# A nanobody against a bacterial GIY-YIG domain protein

The surface covered by the nanobody lay on a bacterial GIY-YIG domain-containing protein. It comprised the end of the first strand and the loop after it, a second strand, and the final helix with its short tail. Every structure and affinity outcome here came from computation, and none was measured.

Target sequence: MWYVYVLISEMDGRRYIGCSGDLQRRMREHEDGMVASTRARRPLKLIHTEQFGSRIDAMKREKFFKTGKGREFLKLSGF

Starting nanobody: EVQLVESGGGVVQPGGSLRLSCVASRITVSSHLMAWYRQTPGNQRDWLATIFSSGRTKYADSVKGRFTVSRDNAKNTVYLQMNSLRPEDTALYYCRDMDQQYWGQGTLVTVSS

Backbone model:
Amino acid sequence: MWYVYVLISEMDGRRYIGCSGDLQRRMREHEDGMVASTRARRPLKLIHTEQFGSRIDAMKREKFFKTGKGREFLKLSGF
Amino acid sequence: EVQLVESGGGVVQPGGSLRLSCVASRITVSSHLMAWYRQTPGNQRDWLATIFSSGRTKYADSVKGRFTVSRDNAKNTVYLQMNSLRPEDTALYYCRDMDQQYWGQGTLVTVSS
Repeated sequence: MWYVYVLISEMDGRRYIGCSGDLQRRMREHEDGMVASTRARRPLKLIHTEQFGSRIDAMKREKFFKTGKGREFLKLSGF
Repeated sequence: EVQLVESGGGVVQPGGSLRLSCVASRITVSSHLMAWYRQTPGNQRDWLATIFSSGRTKYADSVKGRFTVSRDNAKNTVYLQMNSLRPEDTALYYCRDMDQQYWGQGTLVTVSS
């Protein structure tokens, strides 16, 4: 099972979008400061997840969220 | 499990004000991201406002300057103060715990001339 996830930073109020096949391990990596791009932005909160049966489908969704239309969709959704 | 109960909805005139309340149980609202949304028939829920555990707030462009999100930690309650209400603000208003991704049942606001 693959996941696209949205974190929100308590530090800066901005989102982070990622993709993982092991969501719990990835959340621990973020919490523990092992992900350079979010290390200085902690604490982070997981506010949205989407499940996919394949890595490719999850990666497509992650890419969509990083487009201008995808970002607008997330903003209007409160993510 | 989280329970969120919204109240304070009602019928008001255009230009009027309402304060909505969201009482939470099984969570501490001051340690979660709490948000308000609204929904009109046939449409998806629109995000309005978020209050962070730090107290930081964010607002949708459509409500900035008119709506204020706040909380009372002693009452474990989140508020939405709505001012300068317009007919297009008519909707079912929901409180959401963003950390646990739980919704309340909603409270209806009708703005009618």

Numbering is sequential along each chain and follows no antibody scheme. At the start, the binder's CDR2 lay over target residues Ile8 to Gly13, and CDR1 and CDR3 both met the target's Lys45. The framework residues Tyr37, Trp47 and Asp61 contacted the target from Lys75 to Gly78. Each step altered the template, meaning the best design up to that point, and was compared with it. All substitutions were in the binder.

## 1. Leu33 to Phe

Leu33, in CDR1, rested against the target's Ile8 and Lys45. Changing it to Phe made predicted affinity fall sharply, and the substitution was dropped. No reliable bound structure emerged. Both side chains are hydrophobic, so the rigid ring may simply have been too bulky for this space.

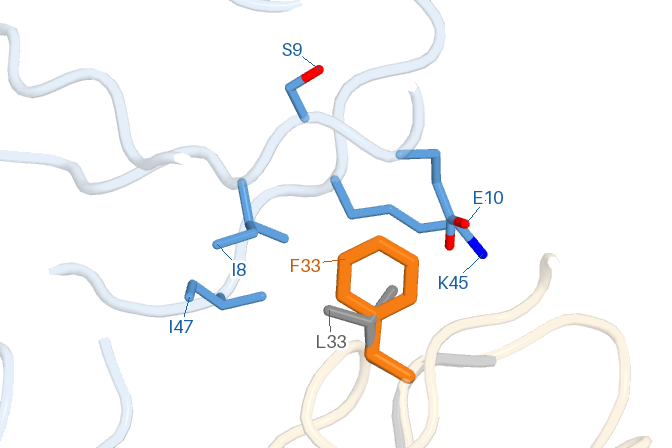
Leu33 to Phe near target Ile8 and Lys45, with the old side chain gray, the new one orange and target residues blue. Dashes in these pictures mark polar contacts in a single prediction; some don't hold up in repeat predictions, and the text doesn't count them.

## 2. Arg56 to Leu, Lys58 to Leu, Asp99 to Ala and Gln101 to Arg

In CDR2, Arg56 and Lys58 hydrogen-bonded to the target backbone at Met11 and Gly13, respectively, and Arg56 also lay against Asp12. In CDR3, Asp99 formed a salt bridge with target Lys45, while Gln101 grazed target Leu46 to His48. The variant was a far poorer predicted binder and was discarded. Its position on the target was uncertain. Leucine side chains cannot donate hydrogen bonds, a plausible cost, although no substitution could be blamed individually.

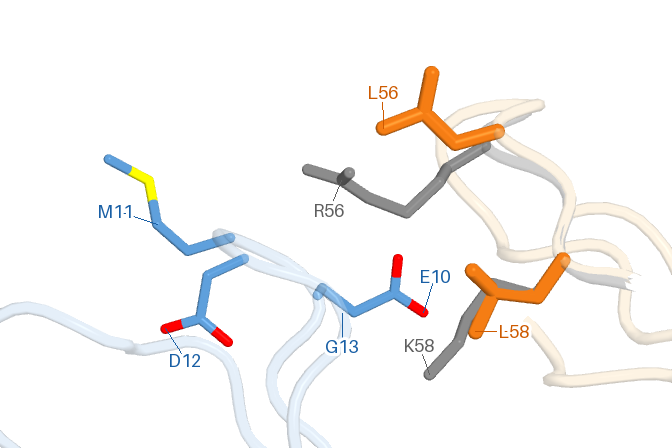
Arg56 to Leu and Lys58 to Leu beside target Met11, Asp12 and Gly13.

## 3. Ser31 to Asn, Ser54 to Tyr, Asp99 to Gln and Gln100 to Ser

The backbones of Ser31 (CDR1) and Ser54 (CDR2) hydrogen-bonded to target Lys45 and Glu10, respectively. Asp99 had its salt bridge, and Gln100 made no consistent contact. Predicted affinity increased, and this variant became the template.

Tyr54 lay against target Glu10 and Pro43, Asn31 only brushed Lys45, Gln99 stayed against Lys45 without the charge pairing, and Ser100 remained uninvolved. The broader contact at position 54 may have helped, but the effects were not separated. The salt bridge appeared dispensable in this combination.

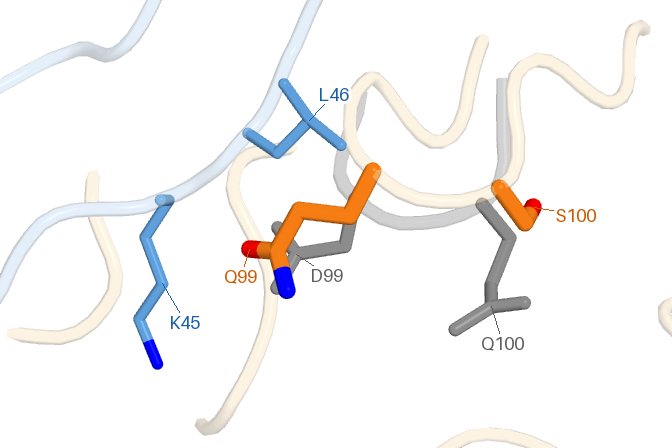
Asp99 to Gln and Gln100 to Ser, with target Lys45 and Leu46.

## 4. Leu33 to Arg and Lys58 to Gly

Leu33 sat against target Ile8 and Lys45, and Lys58 bonded to the backbone of target Gly13. The pair was predicted to be very harmful and was not kept. The complex could not be modelled with confidence. Arginine would bring a positive charge close to Lys45, and glycine has no side chain to reach Gly13, so either could have been responsible.

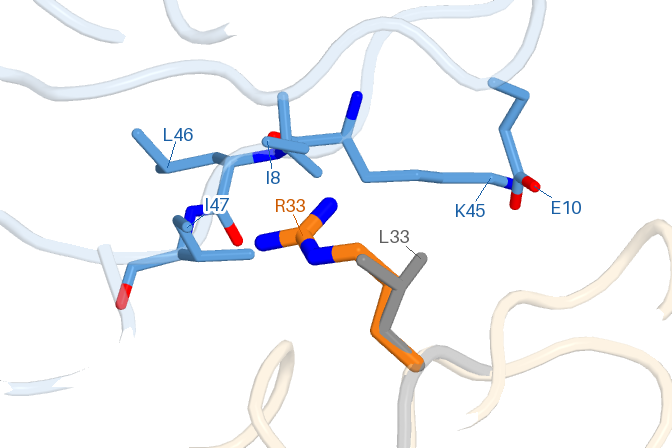
Leu33 to Arg near target Ile8, Glu10 and Lys45.

## 5. Leu33 to Lys and Arg56 to Tyr

Leu33 had the same neighbors as before, while Arg56 bonded to the target's Met11 backbone and lay along Asp12 and Gly13. Predicted affinity decreased steeply, leaving the template unchanged. No clear binding arrangement was found. Lysine probably suited the partly hydrophobic site at 33 poorly, and tyrosine would remove a positive charge from beside the acidic Asp12.

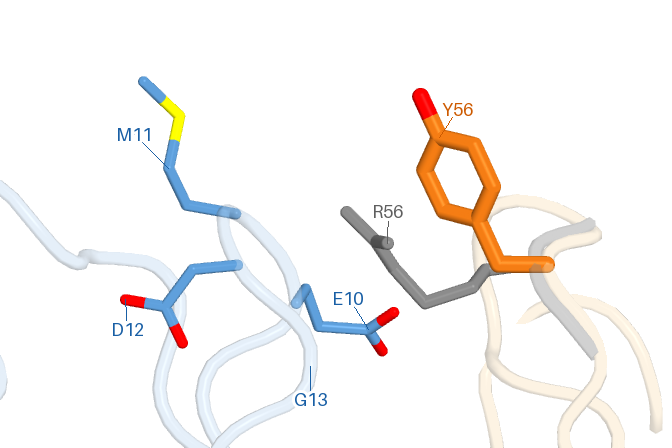
Arg56 to Tyr beside target Met11, Asp12 and Gly13.

## 6. Asn31 to Ser, Tyr54 to Ser, Lys58 to Arg and Gln99 to Asp

Positions 31, 54 and 99 returned to their starting residues, alongside a conservative swap at 58. Asn31 and Gln99 had touched target Lys45, Tyr54 had covered Glu10 and Pro43, and Lys58 had bonded to Gly13. This set was expected to reduce affinity greatly and was rejected.

The Ser31 hydrogen bond and Asp99 salt bridge returned, and Arg58 kept the bond to Gly13. However, Ser54 hardly reached Glu10, and the binder's Leu33 lost both Ile8 and Lys45. The recovered polar contacts apparently did not make up for the looser packing.

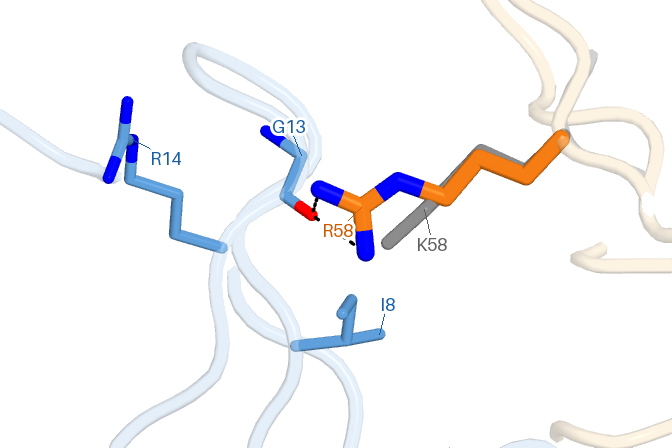
Lys58 to Arg, with target Ile8, Gly13 and Arg14.

## 7. Asn31 to Phe and Leu33 to Tyr

Within CDR1, Asn31 skimmed target Lys45, and Leu33 contacted both that residue and Ile8. With the two aromatics, predicted affinity fell a long way, and neither was retained. The model offered no dependable contacts. Crowding at position 33 would agree with step 1, though Phe31 may also have contributed.

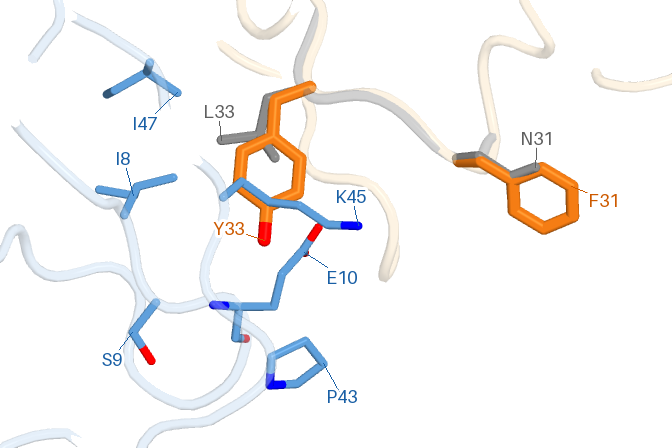
Asn31 to Phe and Leu33 to Tyr near target Ile8, Pro43 and Lys45.

## 8. His32 to Asp and Tyr54 to Met

His32, in CDR1, had no stable contact, and Tyr54 lay against target Glu10 and Pro43. The result was a better predicted binder, which became the template.

Met54 gave up Pro43 but both leaned on Glu10 and hydrogen-bonded to it through its own backbone. The backbone of the binder's Asn31 also gained a bond to target Lys45. Flexible methionine may have let the loop settle more closely, although an indirect effect of Asp32, which made no steady contact, remained possible.

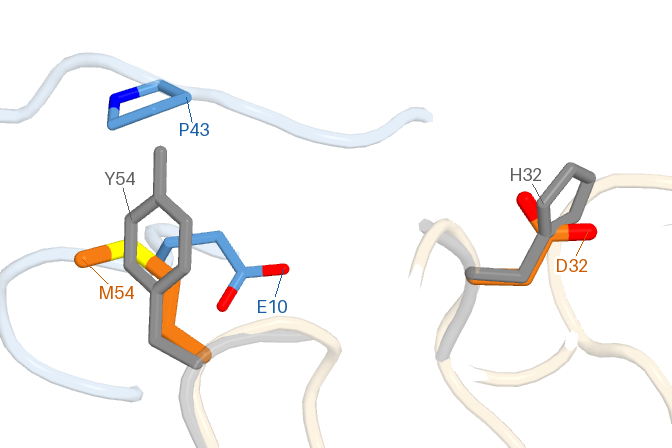
His32 to Asp and Tyr54 to Met, with target Glu10 and Pro43.

## 9. Phe52 to Tyr

Phe52, in CDR2, nestled against target Ile8, Glu10 and Gly13. Adding a hydroxyl to its ring was predicted to be highly harmful, so Phe stayed. The variant had no trustworthy placement on the target. The ring probably fitted too closely to allow an extra polar group.

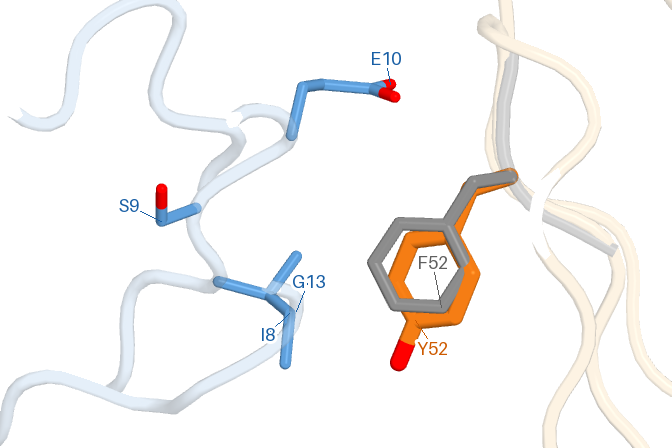
Phe52 to Tyr beside target Ile8, Glu10 and Gly13.

## 10. Ser53 to Asn

Ser53, in CDR2, held target Glu10 through hydrogen bonds from both its backbone and its side chain. Predicted affinity decreased markedly with Asn, and the template was kept. The modelled complex was too uncertain to interpret. Asparagine can also donate hydrogen bonds, but its longer side chain probably could not reproduce serine's compact hold on the carboxylate.

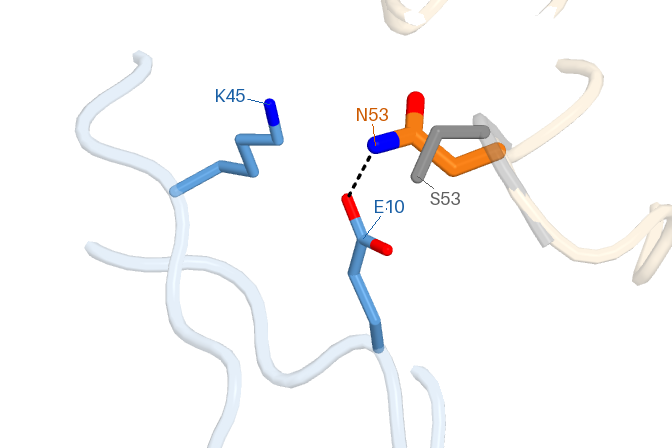
Ser53 to Asn, with target Glu10 and Lys45.

## 11. Asn31 to Ser and Phe52 to Leu

Asn31 bonded to target Lys45 through its backbone, and Phe52 spanned target Ile8, Glu10 and Gly13. This variant was a poorer predicted binder and was set aside.

Ser31 preserved the backbone bond, and the binder's Gln99 gained one to the backbone of target Leu46. Leu52 still met Ile8 and Glu10, but neither it nor the binder's Arg56 now lay against Gly13. Incomplete filling by the smaller leucine was the likelier cause, although it was not tested alone.

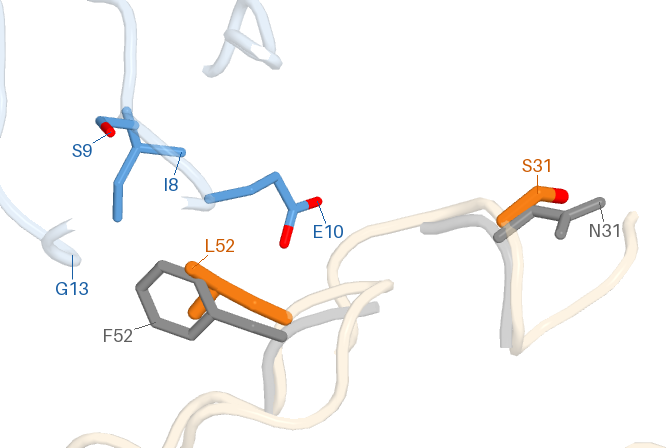
Asn31 to Ser and Phe52 to Leu, with target Ile8, Glu10 and Gly13.

## 12. Leu33 to Phe, Phe52 to Tyr, Arg56 to Asp and Arg96 to Trp

Leu33 and Phe52 shared target Ile8, Arg56 lay along target Met11 to Gly13, and Arg96 in CDR3 had only glancing contact with target Phe79. Together the substitutions were expected to reduce affinity severely, and all were dropped. No convincing complex resulted. Phe33 and Tyr52 had each been unfavorable alone, and Asp56 might have repelled target Asp12. The effect of Trp96 could not be judged.

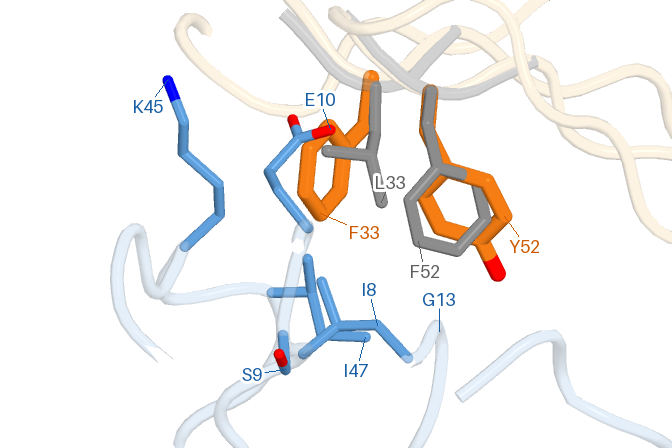
Leu33 to Phe and Phe52 to Tyr near target Ile8, Gly13 and Lys45.

## 13. Met54 to Thr

Met54 rested on target Glu10 and bonded to it through its backbone. Predicted affinity fell with Thr, so Met was retained. Thr54 made only marginal contact with Glu10, and the binder's Asn31 lost its bond to target Lys45. The short, branched side chain probably covered Glu10 less well and may have shifted the neighboring loop.

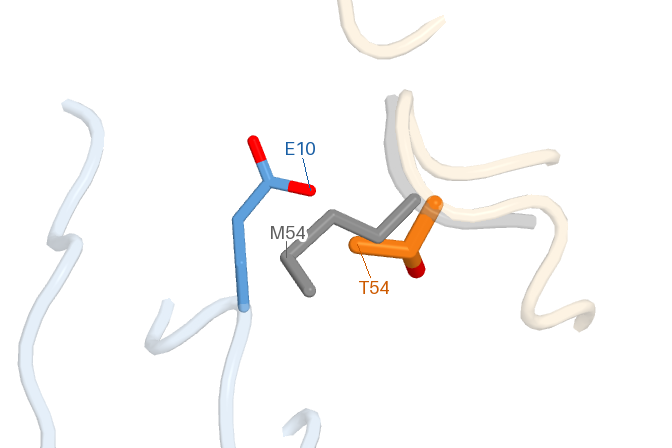
Met54 to Thr beside target Glu10.

## 14. Asn31 to Glu, Ser53 to Arg, Met54 to Asn and Gln99 to Lys

Asn31 and Gln99 contacted target Lys45, while Ser53 and Met54 held target Glu10. The combination was a much poorer predicted binder and went no further. Its binding geometry was unresolved. Glu31 and Arg53 offered charges opposite to their target neighbors, but losing the small serine may have outweighed any attraction, and Lys99 could have repelled Lys45.

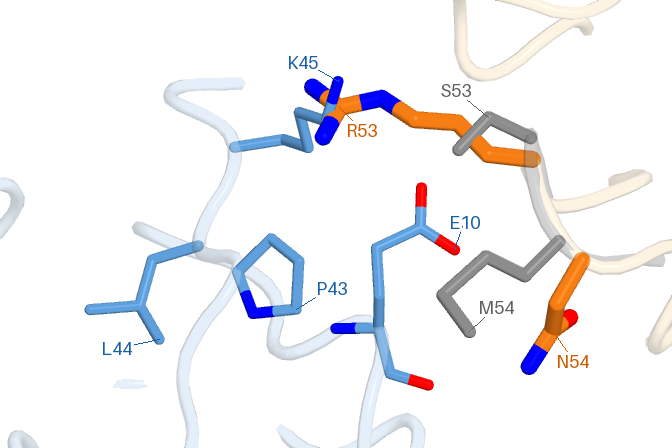
Ser53 to Arg and Met54 to Asn near target Glu10, Pro43 and Lys45.

## 15. Ser53 to Tyr and Met54 to Arg

Both original residues hydrogen-bonded to target Glu10, and Met54 also lay against it. Predicted affinity decreased heavily, and the template stood. The nanobody could not be placed reliably. As in step 10, a larger residue at 53 probably disrupted the hold on Glu10, while the role of Arg54 remained unclear.

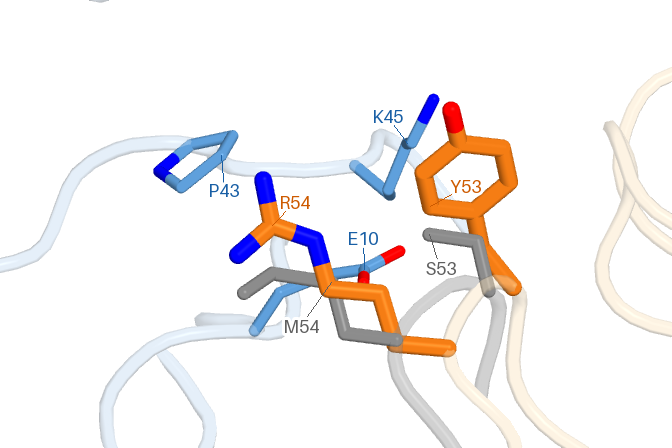
Ser53 to Tyr and Met54 to Arg, with target Glu10, Pro43 and Lys45.

## 16. Val29 to Ile

Val29, in CDR1, made no lasting contact with the target. Ile was predicted to be helpful and was carried forward. It too stayed clear of the target, but the binder's Gln99 gained a hydrogen bond to the Leu46 backbone, while Leu33 lost contact with Ile8. These changes did not clearly explain the gain, which may have come from altered packing within the loop.

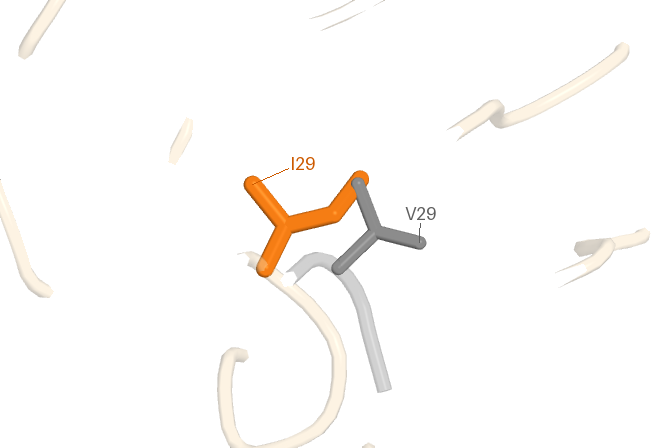
Val29 to Ile, with no target residue close enough to be drawn.

## The best design and what the target favored

The variant from step 16 was best overall, a far better predicted binder than the starting nanobody, with a confidently modelled interface. It carried Val29 to Ile, Ser31 to Asn, His32 to Asp, Ser54 to Met, Asp99 to Gln and Gln100 to Ser.

Final nanobody: EVQLVESGGGVVQPGGSLRLSCVASRITISNDLMAWYRQTPGNQRDWLATIFSMGRTKYADSVKGRFTVSRDNAKNTVYLQMNSLRPEDTALYYCRDMQSQYWGQGTLVTVSS

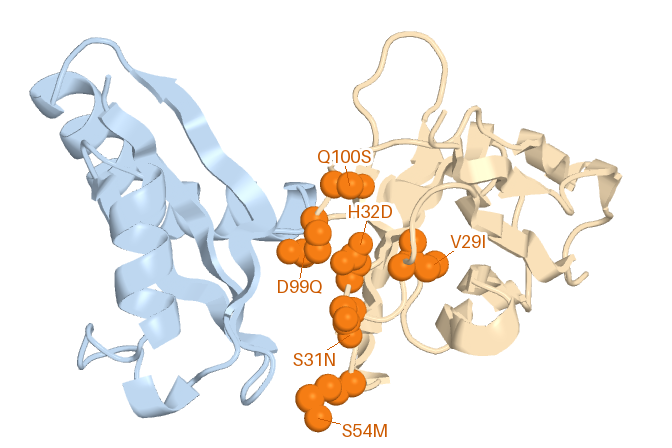
The final complex, with the target pale blue, the binder pale orange and side chains that differ from the start as orange spheres.

The predictions favored a close fit around target Ile8, Glu10 and Gly13: a plain phenyl ring at binder position 52, a small hydroxyl side chain at 53, and the long, flexible Met over Thr at 54. Long, basic residues at 56 and 58 bonded to the target's loop backbone, though neither was varied alone. Beside target Lys45, the favored design had Leu33, a backbone bond from Asn31 and a neutral Gln99, with Ile29 away from the interface. The binder's Tyr37, Trp47, Asp61 and Met98 met the target's C-terminal region but were never varied.

The predictions argued against aromatic or positively charged residues at 33, Tyr or Leu at 52, and enlargement at 53, although several of these were seen only in combination. Overall, they favored preserving close packing and backbone hydrogen bonds over adding bulk or charge pairs.